Student: What chemical problem does this site pose?

Tutor: The target is a STAS-like domain-containing protein from Lactococcus. Its helices and loops present greasy side chains beside charged ones, so an antibody must cover the former without stranding the latter away from water. None of these binders has been made or tested, and all structures and binding effects are predictions.

Student: The target sequence is: MIVELTFKKSLSALAGYSYGEDIYTQQVESKLSNMTVGDKIIIKIPGHIEYLASSFVQGFFSKLIEKIGFTGIEKYVDIESSNENITKENVISKLFEGTRN

The starting antibody Fv is: VH: DVQLQESGPSLVKPSQTLSLTCSVTGDSMKFTKWSWIRKFPGNRLEYMGYVFFDGDTYYNPSLKSRISITRDTSKNQYYLDLNSVTTEDTATYYCANGQLHYWGQGTLVTVSA VL: DIVLTQSPATLSVTPGNSVSLSCRASQSVKNVLHWYQQKSHESPRLLIKYISRRASGIPSRFRGRGRGTRFRLSINSVETEDFGMYFCQQTLGGLVTFGGGTKLEIK

The two are predicted to dock like this:
Amino acid sequence: MIVELTFKKSLSALAGYSYGEDIYTQQVESKLSNMTVGDKIIIKIPGHIEYLASSFVQGFFSKLIEKIGFTGIEKYVDIESSNENITKENVISKLFEGTRN
Amino acid sequence: DVQLQESGPSLVKPSQTLSLTCSVTGDSMKFTKWSWIRKFPGNRLEYMGYVFFDGDTYYNPSLKSRISITRDTSKNQYYLDLNSVTTEDTATYYCANGQLHYWGQGTLVTVSA
Amino acid sequence: DIVLTQSPATLSVTPGNSVSLSCRASQSVKNVLHWYQQKSHESPRLLIKYISRRASGIPSRFRGRGRGTRFRLSINSVETEDFGMYFCQQTLGGLVTFGGGTKLEIK
């Protein structure tokens, strides 16, 4: 299953935990009912997005992690972008980044 | 909201198989991970394992030879089978969603002759 | 296995006072450390996720802090509804593990 995320063309960086949650709810959540056995989710991030803050990534994945855990994210979710710096490994690593004061 | 409810026997004899059902309402089992956890007398919690929506499983290594977790998506249920029980398996058994945000009420299972 | 050690085992407090509960991991759990409350005859309830993020509906008197291997749950001005068991939990590894718990009881 392919989910093509869309953002305002003026945005080149994604940040904010609540913004991440909103994007998931608005663009991903309803499509999960169409999943079948053997499917993966391929999340496509448009090429004009150059950076994803850890807050955005953590908010975006928060509800999905509640459903399938970190192991499920690793197994069933792929991330693609025409921007070579946006990879599954880079995005997934941000889930484990701590908060600093 | 998601609700989970455990059902099954409250008393099991040693050497038998403990079998429990978790019924899920308020969500489908599509694209989901479902867990079993138990609490022993003395308040120690043990994670037992999970099943994914596609039937793939993970088991606590301490239980791997005795445990089976299965699901039936058409009934929105998933199941725990624990073989060859002893009195050490006496515990309150909980079903829960993937990251343990939603828990069932728990069911006490006593293993006694 | 990642072992989580909680201390103290029991903590007696008069309502209105503040407390701090400790959880120590045998190895780094990065940010995937969570706290649960379990009152008598109830199921565990998620309080704090990812060290410091309160779950929905959790009062601001609950605060989590820490990093790496050392974590604390603080409860400012304990209320009568706060008495019960508190567990830390890690989900970094393939196997989910829980701490042994701290019982918070009325003094």

How are residues labelled?

Tutor: HC and LC mark the antibody's heavy and light chains, and unmarked residues are the target's. Numbering runs sequentially along each chain. Each design is compared with the template, the best design so far.

Student: What do LC N31G and LC Y50F do together?

Tutor: Computed binding goes down. LC Asn31 hydrogen-bonds to the backbone of Leu95 and Glu97 and lies against Phe96, whereas glycine keeps no steady contact. LC Phe50 meets Ile65 instead of the tyrosine's partner, Phe70. Either mutation could be responsible.

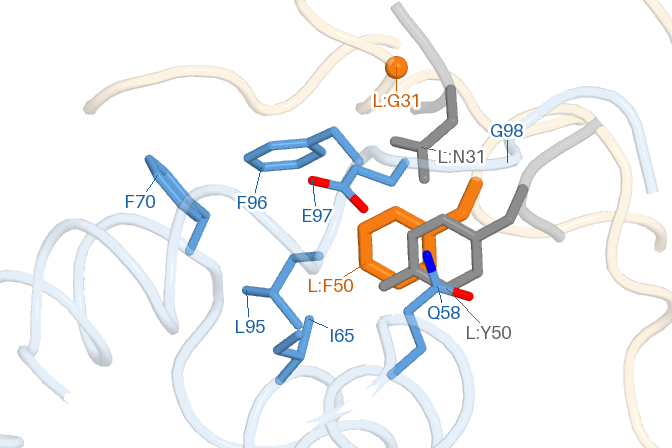
LC N31G and LC Y50F near Ile65, Phe70 and Leu95 to Glu97, with old side chains gray, new ones orange and target residues blue. These views use one predicted model apiece and draw its polar contacts as dashes; the discussion ignores those that don't recur across predictions.

Student: What about HC F31Y?

Tutor: Predicted affinity falls sharply. HC Phe31 sits among Met35, Ile41, Leu64, Ile68 and Tyr76, a largely hydrophobic pocket. With tyrosine, no reliable binding arrangement emerges. This template may struggle to accommodate the hydroxyl, but there are no new contacts to check that against.

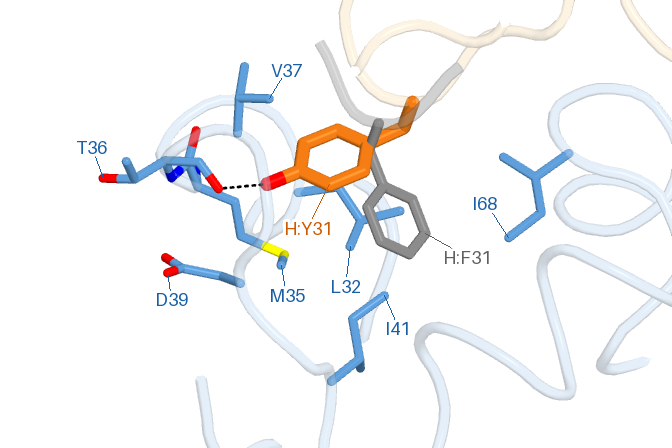
HC F31Y with Met35, Ile41 and Ile68.

Student: And LC K49H, in the framework?

Tutor: Predicted binding is essentially unchanged, so the template stays. The lysine only grazes Tyr17 and Glu66, and histidine grazes Tyr17, suggesting little is at stake.

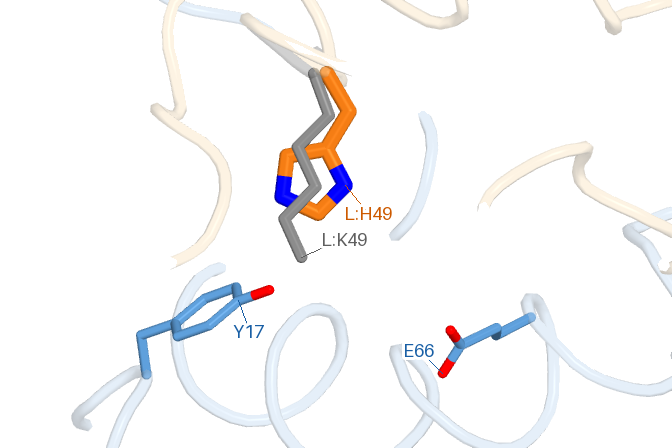
LC K49H beside Tyr17 and Glu66.

Student: How does HC D54G fare?

Tutor: Computed binding goes up greatly, and this becomes the template. The aspartate rests on Val37 and hydrogen-bonds to Tyr76, while glycine bonds to Asp39 through its own backbone. The antibody shifts, and HC Lys30 gains contacts with Met35 and Lys67. Removing a negative charge near Asp39, or freeing the loop to bend, may allow a better fit.

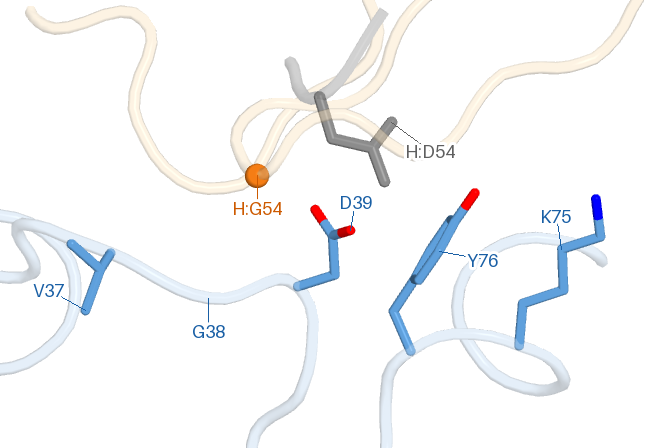
HC D54G with Val37, Asp39 and Tyr76.

Student: What happens with HC F31R and HC D56T?

Tutor: The pair is predicted to be severely damaging. In the template, HC Phe31 fills its pocket and HC Asp56 hydrogen-bonds to Asp39 and Tyr76. The variant has no dependable pose. Burying arginine's charge is a plausible cost, though the threonine may contribute.

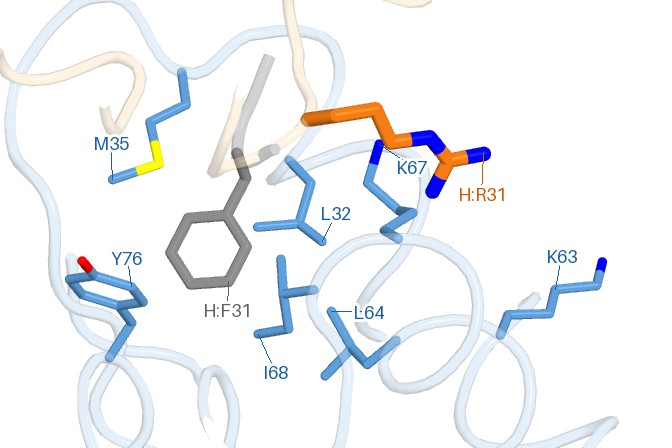
HC F31R, laid onto the template's pose, with Met35, Leu64, Ile68 and Tyr76.

Student: How about HC K30N with HC F53V?

Tutor: They are predicted to be tolerated, without displacing the template. HC Lys30 hydrogen-bonds with Met35 and Lys67, while asparagine bonds to the backbone of Ser33. HC Phe53 covers Met35, Thr36 and Val37, but valine only brushes that loop. Those contacts may be dispensable, or the mutations may offset each other.

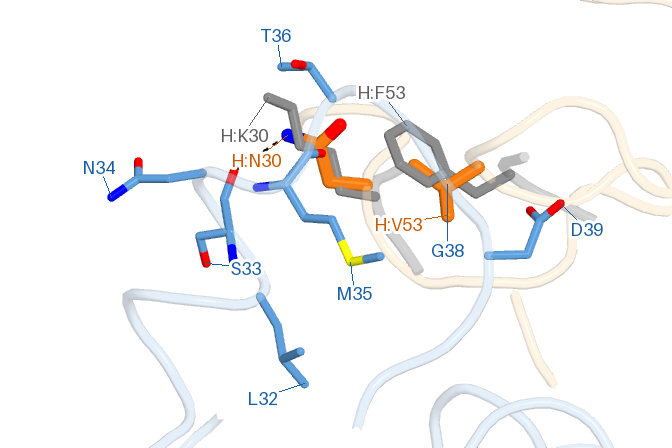
HC K30N and HC F53V beside Ser33, Met35 and Thr36.

Student: What does HC F31V do?

Tutor: Predicted binding is reduced. Valine keeps Leu32, Met35 and Ile68 but loses the ring's other partners, including Ile41, Leu64, Tyr76 and Val77. It is hydrophobic, yet apparently too short to fill the pocket.

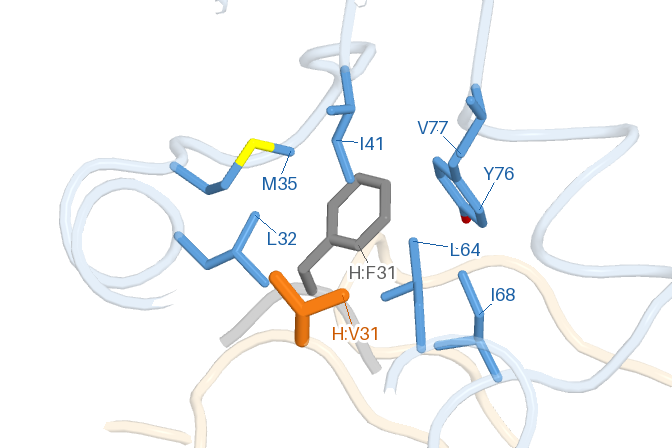
HC F31V with Leu32, Met35, Ile41, Leu64, Ile68 and Tyr76.

Student: And HC T32G with HC Q99G?

Tutor: Predicted affinity falls steeply. HC Thr32 loses its hydrogen bond to the backbone of Lys67. HC Gln99 lies along Glu66, Ile68 and Gly69, whereas glycine offers just a backbone bond to Glu66. The antibody also shifts. Stripping both side chains probably loosens its hold on this helix, though their shares are unknown.

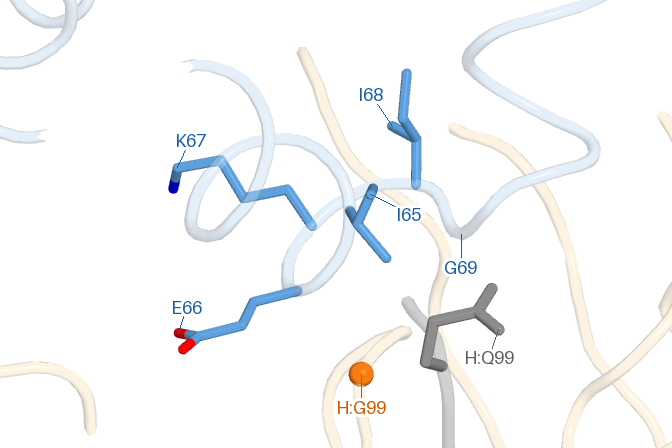
HC Q99G beside Glu66, Ile68 and Gly69.

Student: What follows from HC G54L and LC G93S?

Tutor: Computed binding goes down a long way. HC Leu54 presses on Met35 and Thr36 in place of glycine's bond to Asp39, and HC Lys30 loses its hold on Met35 and Lys67. LC residue 93 scarcely reaches Thr71 in either form. That points toward leucine's bulk, without isolating it.

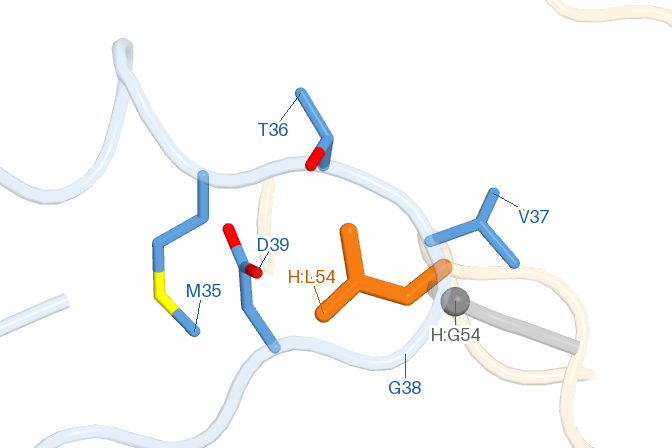
HC G54L with Met35, Thr36 and Asp39.

Student: What about HC F53W with HC H101Y?

Tutor: Predicted binding is improved, and both mutations enter the template. HC Trp53 covers Met35, Thr36 and Val37 as phenylalanine does, but with a broader ring. HC Tyr101 settles against Glu66, where histidine has no lasting contact. Extra buried surface may explain the gain, but neither mutation can take sole credit.

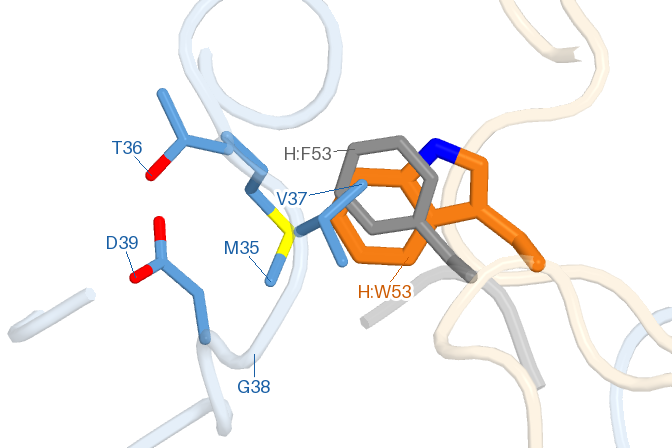
HC F53W beside Met35, Thr36 and Val37.

Student: How does LC G94D turn out?

Tutor: It is predicted to be advantageous and is carried forward. Glycine hardly reaches Thr71, while aspartate rests against it, hydrogen-bonds to it and forms a salt bridge with Lys75. A short acidic side chain seems well matched to this neighboring hydroxyl and positive charge.

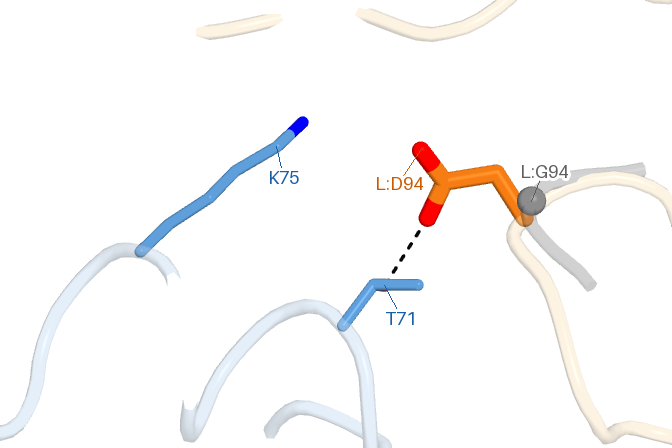
LC G94D with Thr71 and Lys75.

Student: And HC K30W with HC F52D?

Tutor: Predicted affinity falls substantially. HC Trp30 lies on Ser33 and Met35 but lacks lysine's hydrogen bonds to their backbones. HC Phe52 covers Ile68 and Tyr76, whereas aspartate gives up Ile68, bonds to Tyr76 and pairs with Lys75. The new salt bridge may not repay the lost hydrophobic cover, though tryptophan could also be at fault.

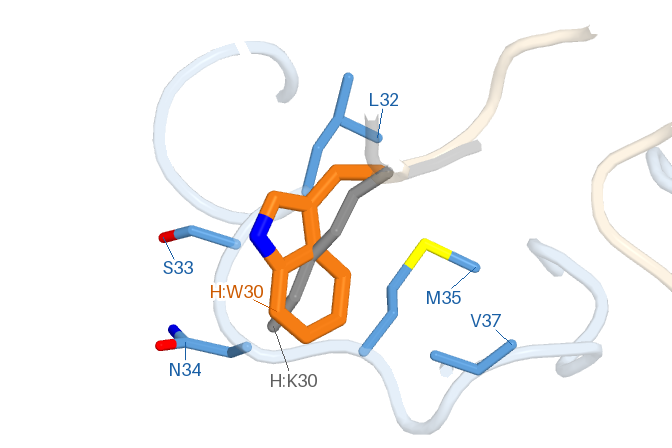
HC K30W beside Ser33 and Met35.

Student: What does HC F31Y do in the current template?

Tutor: Predicted binding is about unchanged, and phenylalanine stays. Tyrosine keeps Met35, Ile41, Ile68 and Tyr76, loses Leu64 and Val77, and hydrogen-bonds to the backbone of Ile41 and Tyr76. Those bonds may pay for burying its hydroxyl. The same mutation is predicted to be very damaging in the starting antibody, so the surrounding residues appear to matter.

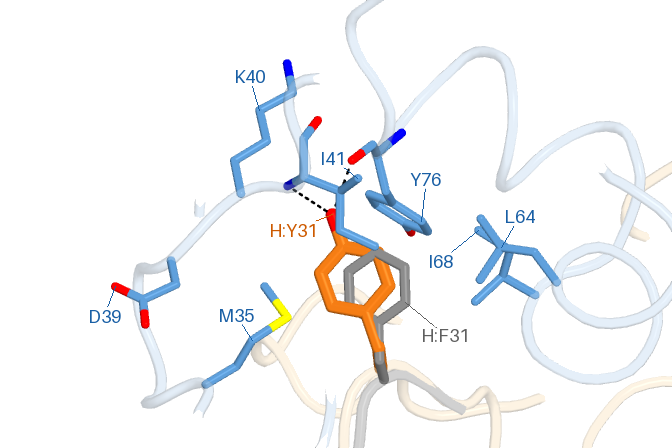
HC F31Y with Met35, Ile41, Leu64, Ile68 and Tyr76.

Student: How about HC F31I with LC V32T?

Tutor: Computed binding goes down markedly. HC Ile31 reaches only Leu32 and Met35, leaving most of the ring's partners behind. LC Thr32 keeps valine's contact with Phe70 but loses Phe96. An underfilled pocket would fit the earlier HC F31V result, although the more polar threonine may add to the loss.

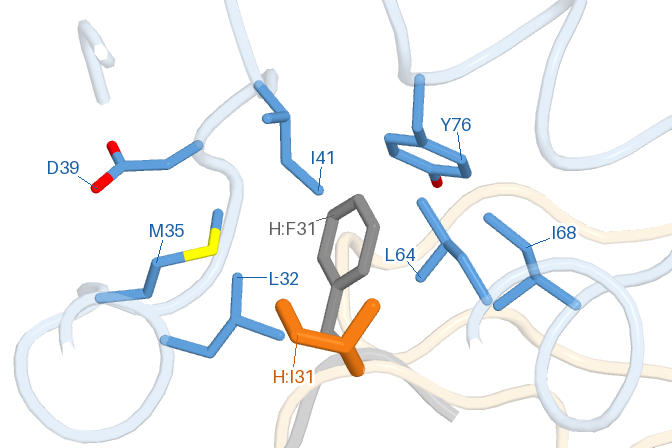
HC F31I with Leu32, Met35, Ile41, Leu64 and Ile68.

Student: And HC K30R?

Tutor: It is predicted to be tolerated, with no clear gain, so lysine remains. Arginine lies against Ser33 and Met35 and keeps the hydrogen bond to the Met35 backbone, though not those to Ser33 and Lys67. One long hydrogen-bond donor seems able to replace the other.

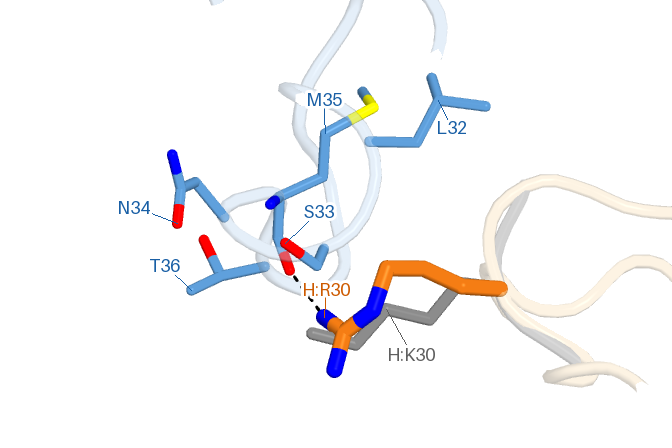
HC K30R beside Ser33 and Met35.

Student: Which design is best overall?

Tutor: The one carrying HC F53W, HC D54G, HC H101Y and LC G94D. Its predicted binding is greatly improved over the start, and its interface is modelled with confidence.

Its sequence is: VH: DVQLQESGPSLVKPSQTLSLTCSVTGDSMKFTKWSWIRKFPGNRLEYMGYVFWGGDTYYNPSLKSRISITRDTSKNQYYLDLNSVTTEDTATYYCANGQLYYWGQGTLVTVSA VL: DIVLTQSPATLSVTPGNSVSLSCRASQSVKNVLHWYQQKSHESPRLLIKYISRRASGIPSRFRGRGRGTRFRLSINSVETEDFGMYFCQQTLGDLVTFGGGTKLEIK

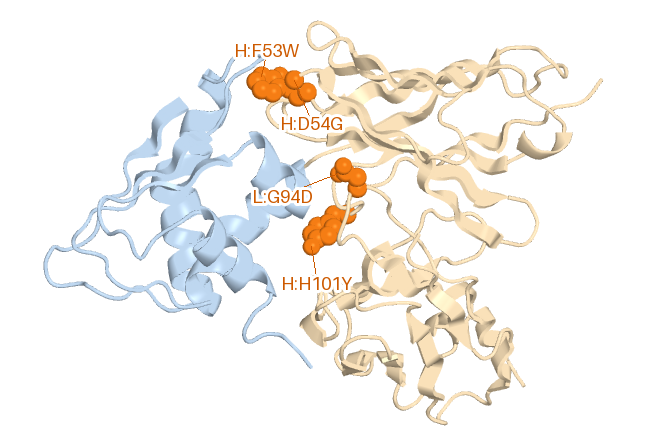
The whole final complex, with the target pale blue, the binder pale orange and side chains that differ from the start as orange spheres.

Student: So what does this target want from a binder?

Tutor: The predictions favor an aromatic ring at HC 31, filling the pocket around Met35, Ile41, Leu64, Ile68 and Tyr76. Phenylalanine is the safest choice, since tyrosine depends on the template. They also favor glycine at HC 54 beside Asp39, and aspartate at LC 94 facing Thr71 and Lys75. HC Trp53 and HC Tyr101 are favored as a pair, and HC 30 accepts hydrogen-bond donors such as lysine or arginine.

Less certainly, because the evidence comes from paired mutations, they favor keeping HC Phe52 over Ile68, HC Thr32 and HC Gln99 along the helix bearing Glu66 and Lys67, and LC Asn31, LC Val32 and LC Tyr50 around Phe70 and Phe96. They argue against a small side chain at HC 31, and probably against charge there, bulk at HC 54, or trading hydrophobic cover for a salt bridge.